The target was a Nif11 domain-containing protein from Acaryochloris.

Target sequence: MSSSSLLLSRKDALHILSEERGRSPAHPLDPSLISKWCADLGFASGLQEFDEAQMAQLRAMNQHYFQGGSRIELLEKMRNPKWYQSPN

Starting antibody Fv, with heavy chain (HC) and light chain (LC) each numbered sequentially: VH: EVQLVESGGGLVQPGGSLRLSCAASGFIFRLADMSWVRQAPGKGPEWVANINFFGGKTHYVDSVKGRFTISRDNAKNSLYLQMNSLRAEDTAVYYCARDIGFFPAFYYWGQGTLVTVSS VL: DIQMTQSPSSLSASVGDRVTVTCRASEFIDKNLNWYQQKPGKAPKVLIYAANKLRSGVPSRFSGSGSGTDFTLTISSLQPEDFATYYCQQDYNNKLTFGQGTKLEIK

A model of the two together, with the target as the first chain:
Amino acid sequence: MSSSSLLLSRKDALHILSEERGRSPAHPLDPSLISKWCADLGFASGLQEFDEAQMAQLRAMNQHYFQGGSRIELLEKMRNPKWYQSPN
Amino acid sequence: EVQLVESGGGLVQPGGSLRLSCAASGFIFRLADMSWVRQAPGKGPEWVANINFFGGKTHYVDSVKGRFTISRDNAKNSLYLQMNSLRAEDTAVYYCARDIGFFPAFYYWGQGTLVTVSS
Amino acid sequence: DIQMTQSPSSLSASVGDRVTVTCRASEFIDKNLNWYQQKPGKAPKVLIYAANKLRSGVPSRFSGSGSGTDFTLTISSLQPEDFATYYCQQDYNNKLTFGQGTKLEIK
């Protein structure tokens, strides 16, 4: 089942990504990271809301860096259009 | 403090139904992926079902597909498991569990509620 | 389906011992392997995620290693509170399979 009616705000996205890095609400990730990551993902400049696929890509990027991956390694992964999907 | 409190367990005959509830507090429930995990007496845990926060996608272990339904009510900070056509093999302690979106999948657990399916 | 096989099924050890528990996946799971500790009457508690990363607050005597199919949990100097059952669990796919456990008993 897909949901095309739910969009996640930039604030909620930052909360999720920050919590996944073990950050408290008082010390979130730098909000500019979302803008930089959106650029790497090819999302529209200044995007303020995210659909399910966009959020899945942000979370996969977050996980890659949390596990110590480099930007070059990530860009190589991203050559596969399903790079961010869990192997099911 | 994260709290997950399960309820609704009990004794039921084979073929019967139960509905489990999990009350969540201490985190933003609407932004959390949630699971039910069960543990039969003397055995290891078994993941049962998952519901994603985004889009409400659900997944089930094969042995419960078509019989169990996971759902959530974000307004009530509650997770549910509707269990139909219960079998003896479904006897277990059922835990409500949350992950943070990275692996590990089950970072926070409730205390569990016992379901016994017996004639 | 990915099957998780733990060994040994049980072991006895003394306080201060170095303890090693292994877990083998039936398929490649990269580093998608978590270790849990469970004490009687309690829910499992994650100790290690992503094969080798400690959860905040877990003592440094716990460590994990491995990737692919073979994984190890090590307790470098066993403490009285470490007597429990340990489970591995894969999260490579949505099935989220657990091992059957290793019971660590006091000698």

All structures and binding effects described here were predicted, not measured.

With HC phenylalanine 103 mutated to leucine and LC tyrosine 92 to proline, predicted binding stayed flat. The original rings rested against target Gln63 and Pro87, respectively, while their smaller replacements only grazed target Phe66 and Pro87. Neither ring seemed essential, and the starting design remained the template.

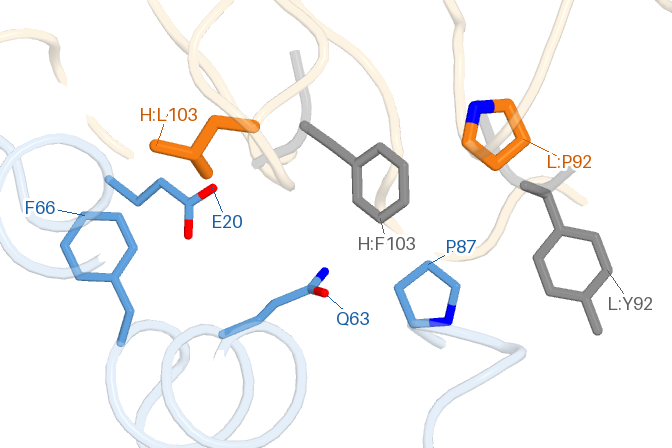
HC Phe103 to leucine and LC Tyr92 to proline, with old side chains gray, new ones orange, and target Glu20, Gln63, Phe66 and Pro87 blue. Throughout, dashed lines are the polar contacts of just the one model drawn; a bond that most other predictions lack is treated as absent in the text.

A variant combining HC phenylalanine 54 to asparagine with HC glycine 101 to lysine performed on par with the template in the prediction. In CDR-H2, Phe54 had lain against target Leu6, Leu7, Leu8, Asp51, Glu52 and Met55. Asparagine exchanged that largely hydrophobic packing for a hydrogen bond to Glu52, while HC Lys101 merely brushed target Glu20. HC Phe103 gained a contact, but others vanished elsewhere, leaving the even result hard to explain.

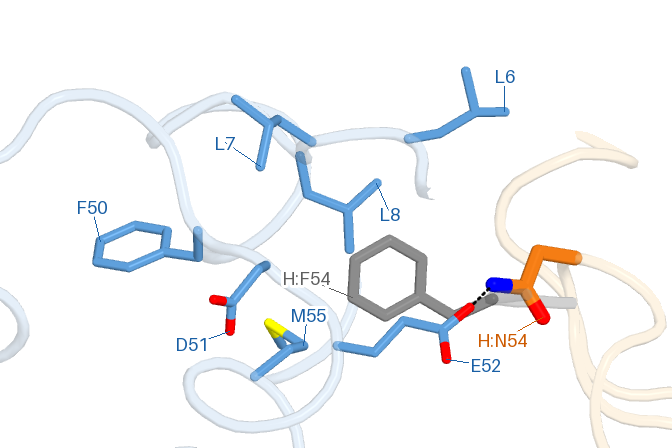
HC Phe54 to asparagine, beside target Leu6, Leu7, Leu8, Glu52 and Met55.

Modelled binding after HC lysine 57 to arginine and HC phenylalanine 103 to tyrosine was about the same. Arginine kept the positive charge and the salt bridge to target Glu52. The tyrosine only skimmed target Gln63 and Gln67, so its hydroxyl apparently added little.

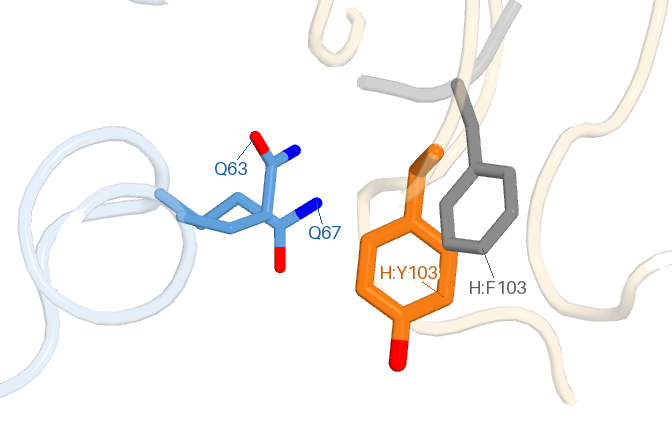
HC Phe103 to tyrosine, near target Gln63 and Gln67.

The variant with HC phenylalanine 54 to histidine and HC lysine 57 to asparagine was dropped, as its predicted binding was far worse. It had no reliable docked arrangement, so new contacts could not be read. Losing both a hydrophobic ring and the charge facing target Glu52 may have left CDR-H2 with too little grip.

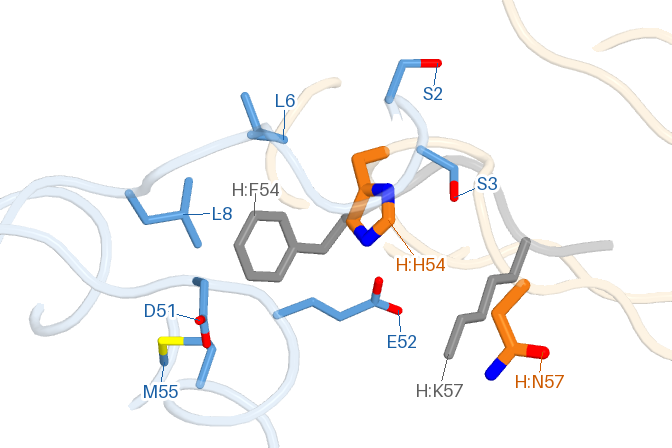
HC Phe54 to histidine and HC Lys57 to asparagine, near target Leu6, Leu8, Glu52 and Met55.

Mutating HC arginine 30 to serine and LC tyrosine 92 to lysine was expected to weaken the complex greatly, and the placement became uncertain. Short, neutral serine could not reproduce the arginine's salt bridge to target Asp12. Since LC position 92 had already tolerated proline, that bridge was the likelier cause.

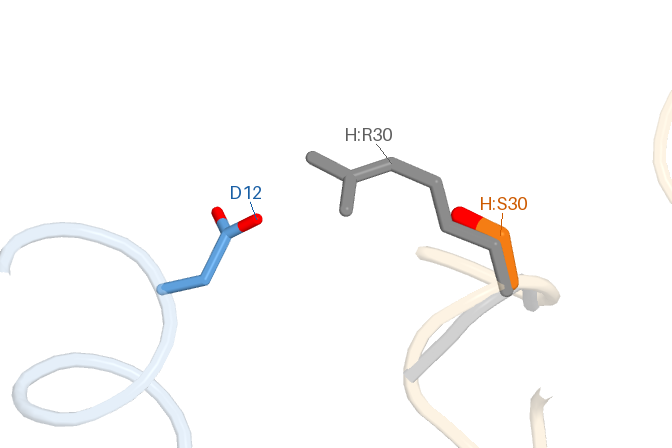
HC Arg30 to serine, overlaid on the earlier design's pose beside target Asp12.

When HC phenylalanine 53 and HC phenylalanine 102 both became tryptophan, predicted binding fell sharply. Phe53 had nestled against target Leu8 and Ile16, and Phe102, in CDR-H3, against target Glu20, Asn62, Gln63 and Phe66. The larger rings may have crowded either site, though no dependable model emerged to show it.

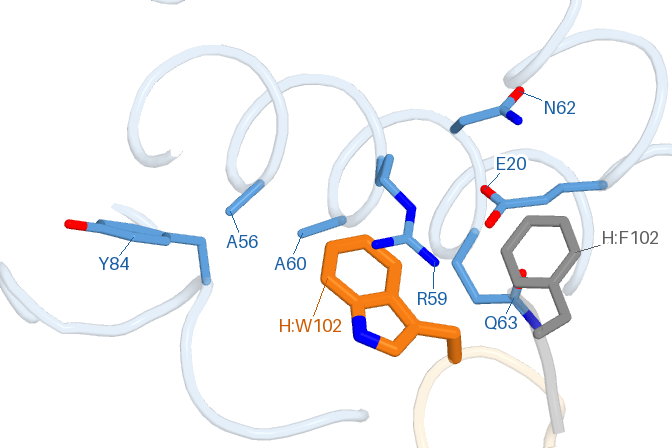
HC Phe102 to tryptophan, near target Glu20, Arg59, Asn62 and Gln63.

The variant carrying HC glycine 101 to aspartate and HC phenylalanine 102 to arginine performed worse than the template in modelling, without settling into a clear position. It replaced a flexible residue and a packing ring with charges, which could have been repelled by target Glu20 and Arg59, respectively.

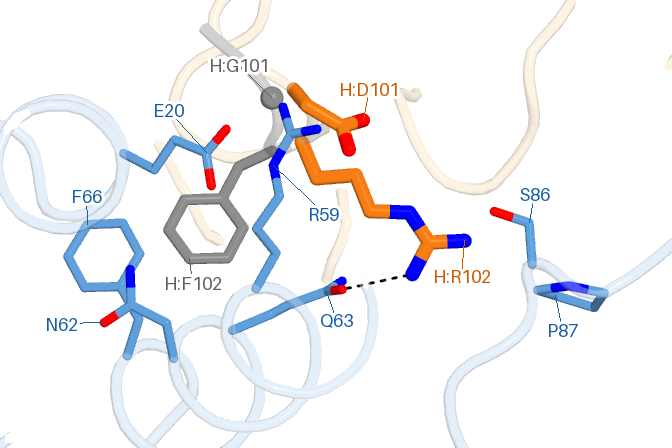
HC Gly101 to aspartate and HC Phe102 to arginine, near target Glu20, Arg59 and Gln63.

Predicted binding after HC glycine 101 to asparagine and HC phenylalanine 102 to leucine was weaker, and the docking was unresolved. Leucine kept the hydrophobic character but lacked the flat face that had met target Gln63 and Phe66. As HC position 101 had accepted lysine earlier, suspicion fell mainly on the missing ring.

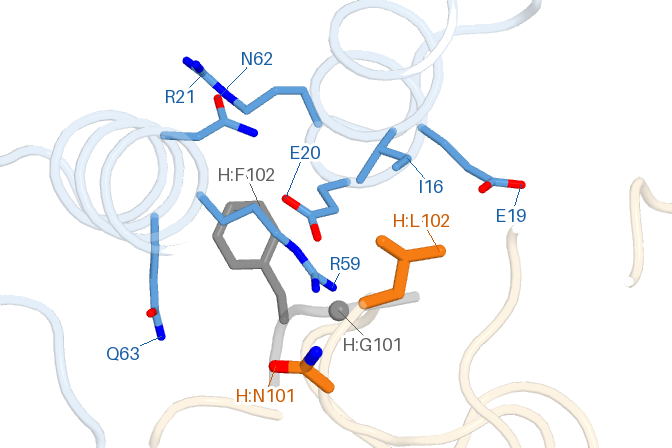
HC Gly101 to asparagine and HC Phe102 to leucine, overlaid on the earlier pose near target Glu20, Arg59 and Gln63.

The pairing of HC aspartate 33 to tyrosine with HC phenylalanine 102 to tyrosine was set aside for weaker predicted binding. The first mutation removed the charge that paired with target Arg59 and added bulk, while the second added only a hydroxyl. With no trustworthy structure, their effects could not be separated.

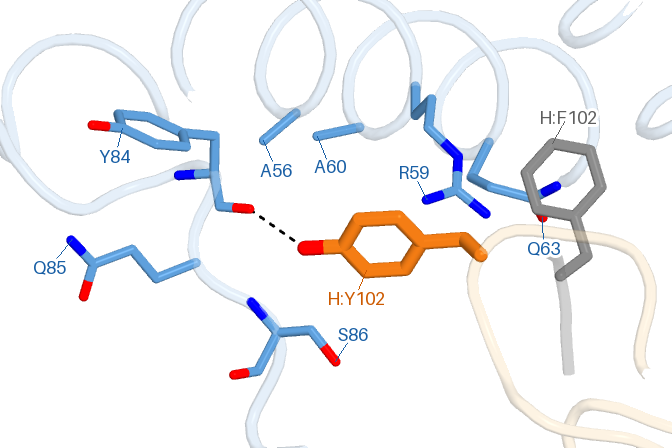
HC Phe102 to tyrosine, near target Arg59, Ala60, Gln63 and Gln85.

Mutating HC leucine 31 to isoleucine and HC phenylalanine 54 to asparagine was expected to weaken the complex severely, and gave no credible arrangement. In CDR-H1, Leu31 had fitted against Asp12, His15 and Ile16 of a target helix. Asn54 had been tolerated with another partner, so isoleucine's branch near the backbone may have spoiled that fit, alone or together with the lost ring.

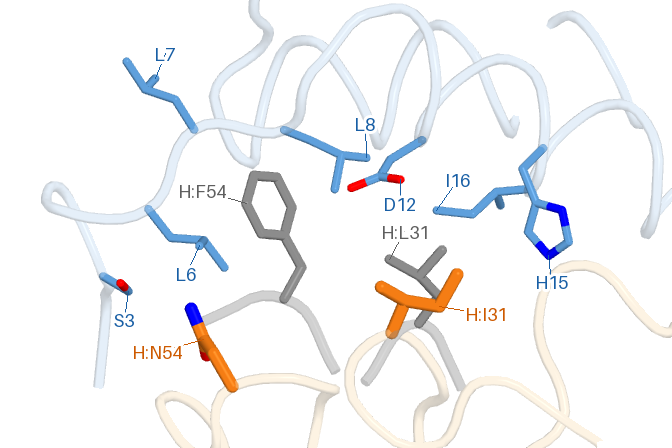
HC Leu31 to isoleucine and HC Phe54 to asparagine, overlaid on the earlier pose near target Leu6, Leu8, His15 and Ile16.

With HC arginine 30 changed to histidine and HC phenylalanine 54 to tryptophan, computed binding dropped steeply and the orientation was unclear. Shorter, mostly neutral histidine was probably a poor partner for target Asp12, and tryptophan may have fitted badly against target Leu6 to Leu8.

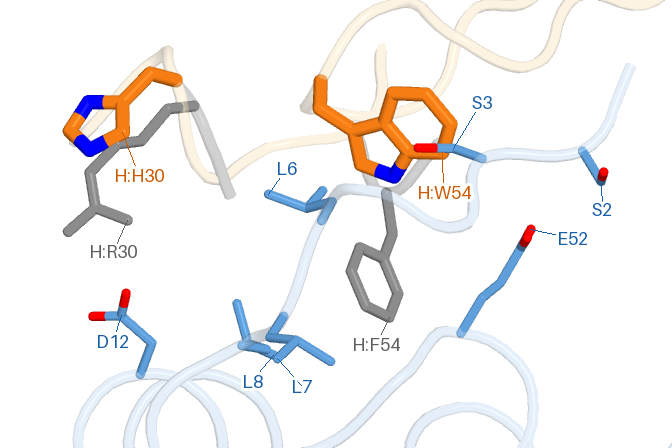
HC Arg30 to histidine and HC Phe54 to tryptophan, overlaid on the earlier pose near target Leu6, Leu7, Leu8 and Asp12.

The variant with HC glycine 55 to serine and LC lysine 31 to tyrosine was predicted to outperform the template, and replaced it. Gly55 had grazed target Ser3 and Leu6, whereas serine grazed Glu52. In CDR-L1, the lysine had lacked a stable partner, but tyrosine lay against target Gln67. That added surface plausibly helped, although the bridge from HC Lys57 to target Glu52 and the contact from LC Tyr92 to target Pro87 were lost.

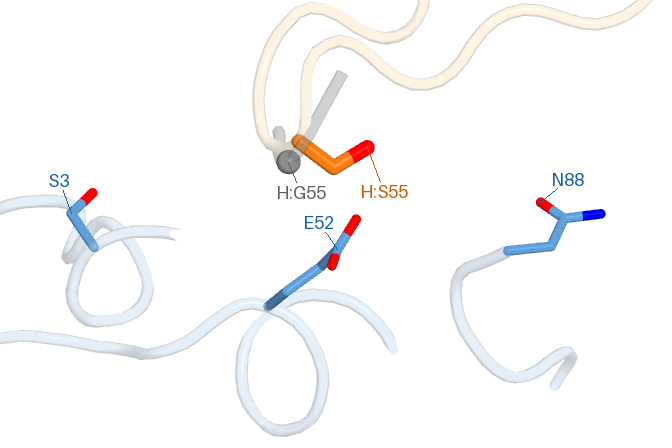
HC Gly55 to serine, near target Ser3, Glu52 and Asn88.

Predicted binding after HC phenylalanine 103 to tyrosine and LC tyrosine 92 to arginine was essentially that of the new template, which was retained. Tyr103 preserved the packing on target Gln63 and added a hydrogen bond, perhaps only offsetting the one its hydroxyl gave up to water. Neither residue at LC position 92 engaged the target consistently.

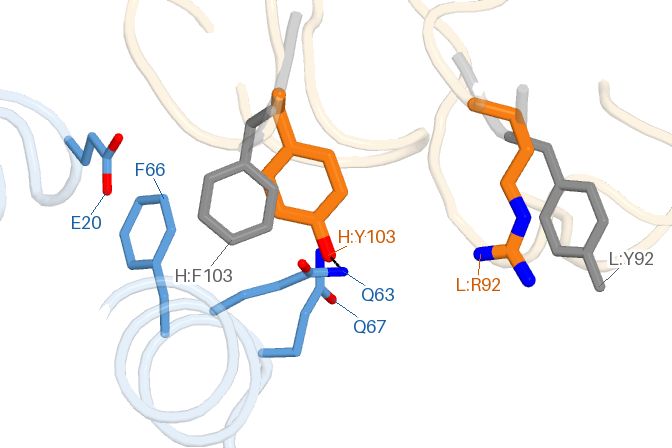
HC Phe103 to tyrosine and LC Tyr92 to arginine, with target Glu20, Gln63, Phe66 and Gln67.

The variant joining HC lysine 57 to arginine with HC phenylalanine 102 to tyrosine was kept as the template, with better predicted binding. Lys57 had by then only brushed target Asn88. Arginine, with its longer reach, restored the bridge to target Glu52, leaned on Asn88 and hydrogen-bonded to its backbone. HC Tyr102 retained the template's packing on target Arg59, Gln63 and Gln85, added Ala60, and traded a hydrogen bond with Glu20 for one to the Gln85 backbone. Both mutations had appeared earlier without benefit, so context evidently mattered, and the earlier loss with Tyr102 may have come from mutating HC Asp33.

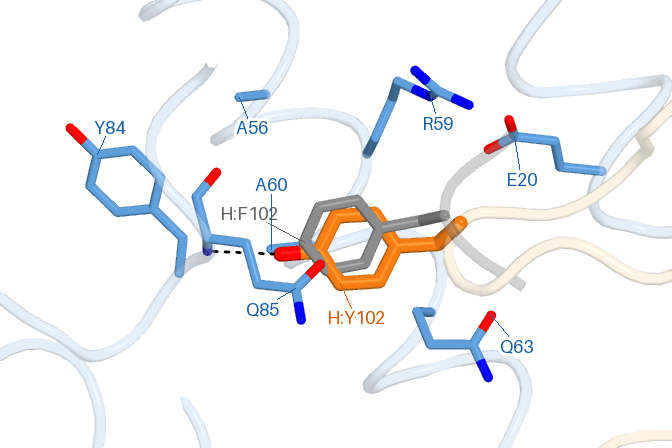
HC Phe102 to tyrosine, near target Glu20, Arg59, Ala60, Gln63 and Gln85.

Mutating LC asparagine 32 to glutamine and LC aspartate 91 to glycine was expected to strengthen the complex, and this variant became the template. Neither position held a lasting target contact before or after. However, HC Phe54 picked up target Leu7, and LC Tyr92 formed a backbone hydrogen bond with target Gln85, suggesting an indirect effect through loop adjustment.

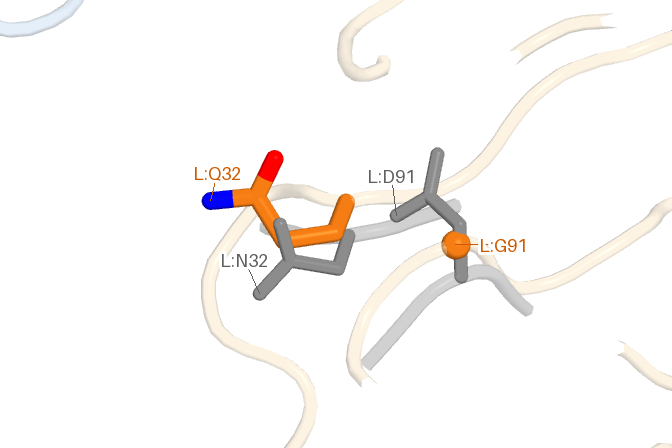
LC Asn32 to glutamine and LC Asp91 to glycine, with no target residue close enough to draw.

When HC arginine 30 became tyrosine and HC phenylalanine 54 became arginine, predicted binding fell heavily and no convincing complex formed. Tyrosine could not make the salt bridge to target Asp12, and arginine brought a charge to the leucine-rich patch. Either could have been responsible.

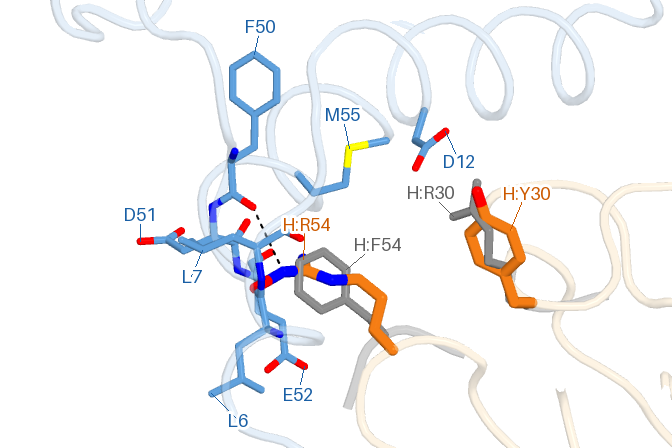
HC Arg30 to tyrosine and HC Phe54 to arginine, near target Leu6, Leu7, Asp12, Glu52 and Met55.

The best design carried HC Ser55, Arg57 and Tyr102 with LC Tyr31, Gln32 and Gly91. It was predicted to bind far better than the start, with moderate confidence in its interface.

Final sequence: VH: EVQLVESGGGLVQPGGSLRLSCAASGFIFRLADMSWVRQAPGKGPEWVANINFFSGRTHYVDSVKGRFTISRDNAKNSLYLQMNSLRAEDTAVYYCARDIGYFPAFYYWGQGTLVTVSS VL: DIQMTQSPSSLSASVGDRVTVTCRASEFIDYQLNWYQQKPGKAPKVLIYAANKLRSGVPSRFSGSGSGTDFTLTISSLQPEDFATYYCQQGYNNKLTFGQGTKLEIK

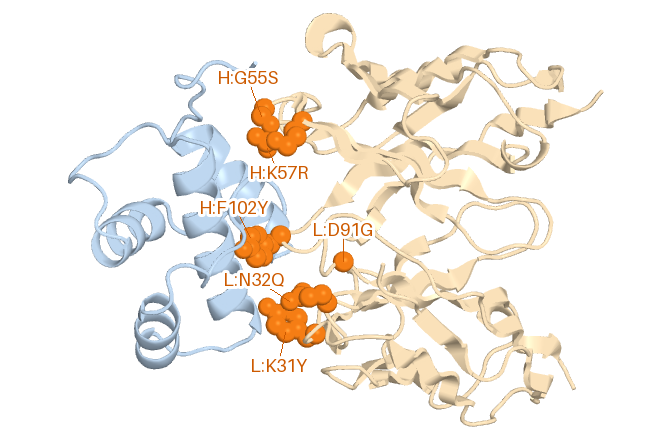
The final complex, with the target pale blue, the binder pale orange and the mutated side chains as orange spheres.

Overall, the predictions favored arginines at HC positions 30, 57 and 98, facing target Asp12, Glu52 and Glu19. Hydrophobic HC Ile28, Leu31, Phe53 and Phe54 covered the target's His15, Ile16 and leucine-rich loop. A single aromatic ring suited HC position 102, with tyrosine reaching the target's Gln85 backbone, while LC Tyr31 and Tyr49 met target Gln63, Phe66 and Gln67. HC position 103 was more forgiving.

The predictions argued against replacing HC Arg30, Leu31 or Asp33, placing tryptophan at HC positions 53, 54 or 102, or removing the ring at 102. Because every mutation was tested in a pair, these preferences remained inferences.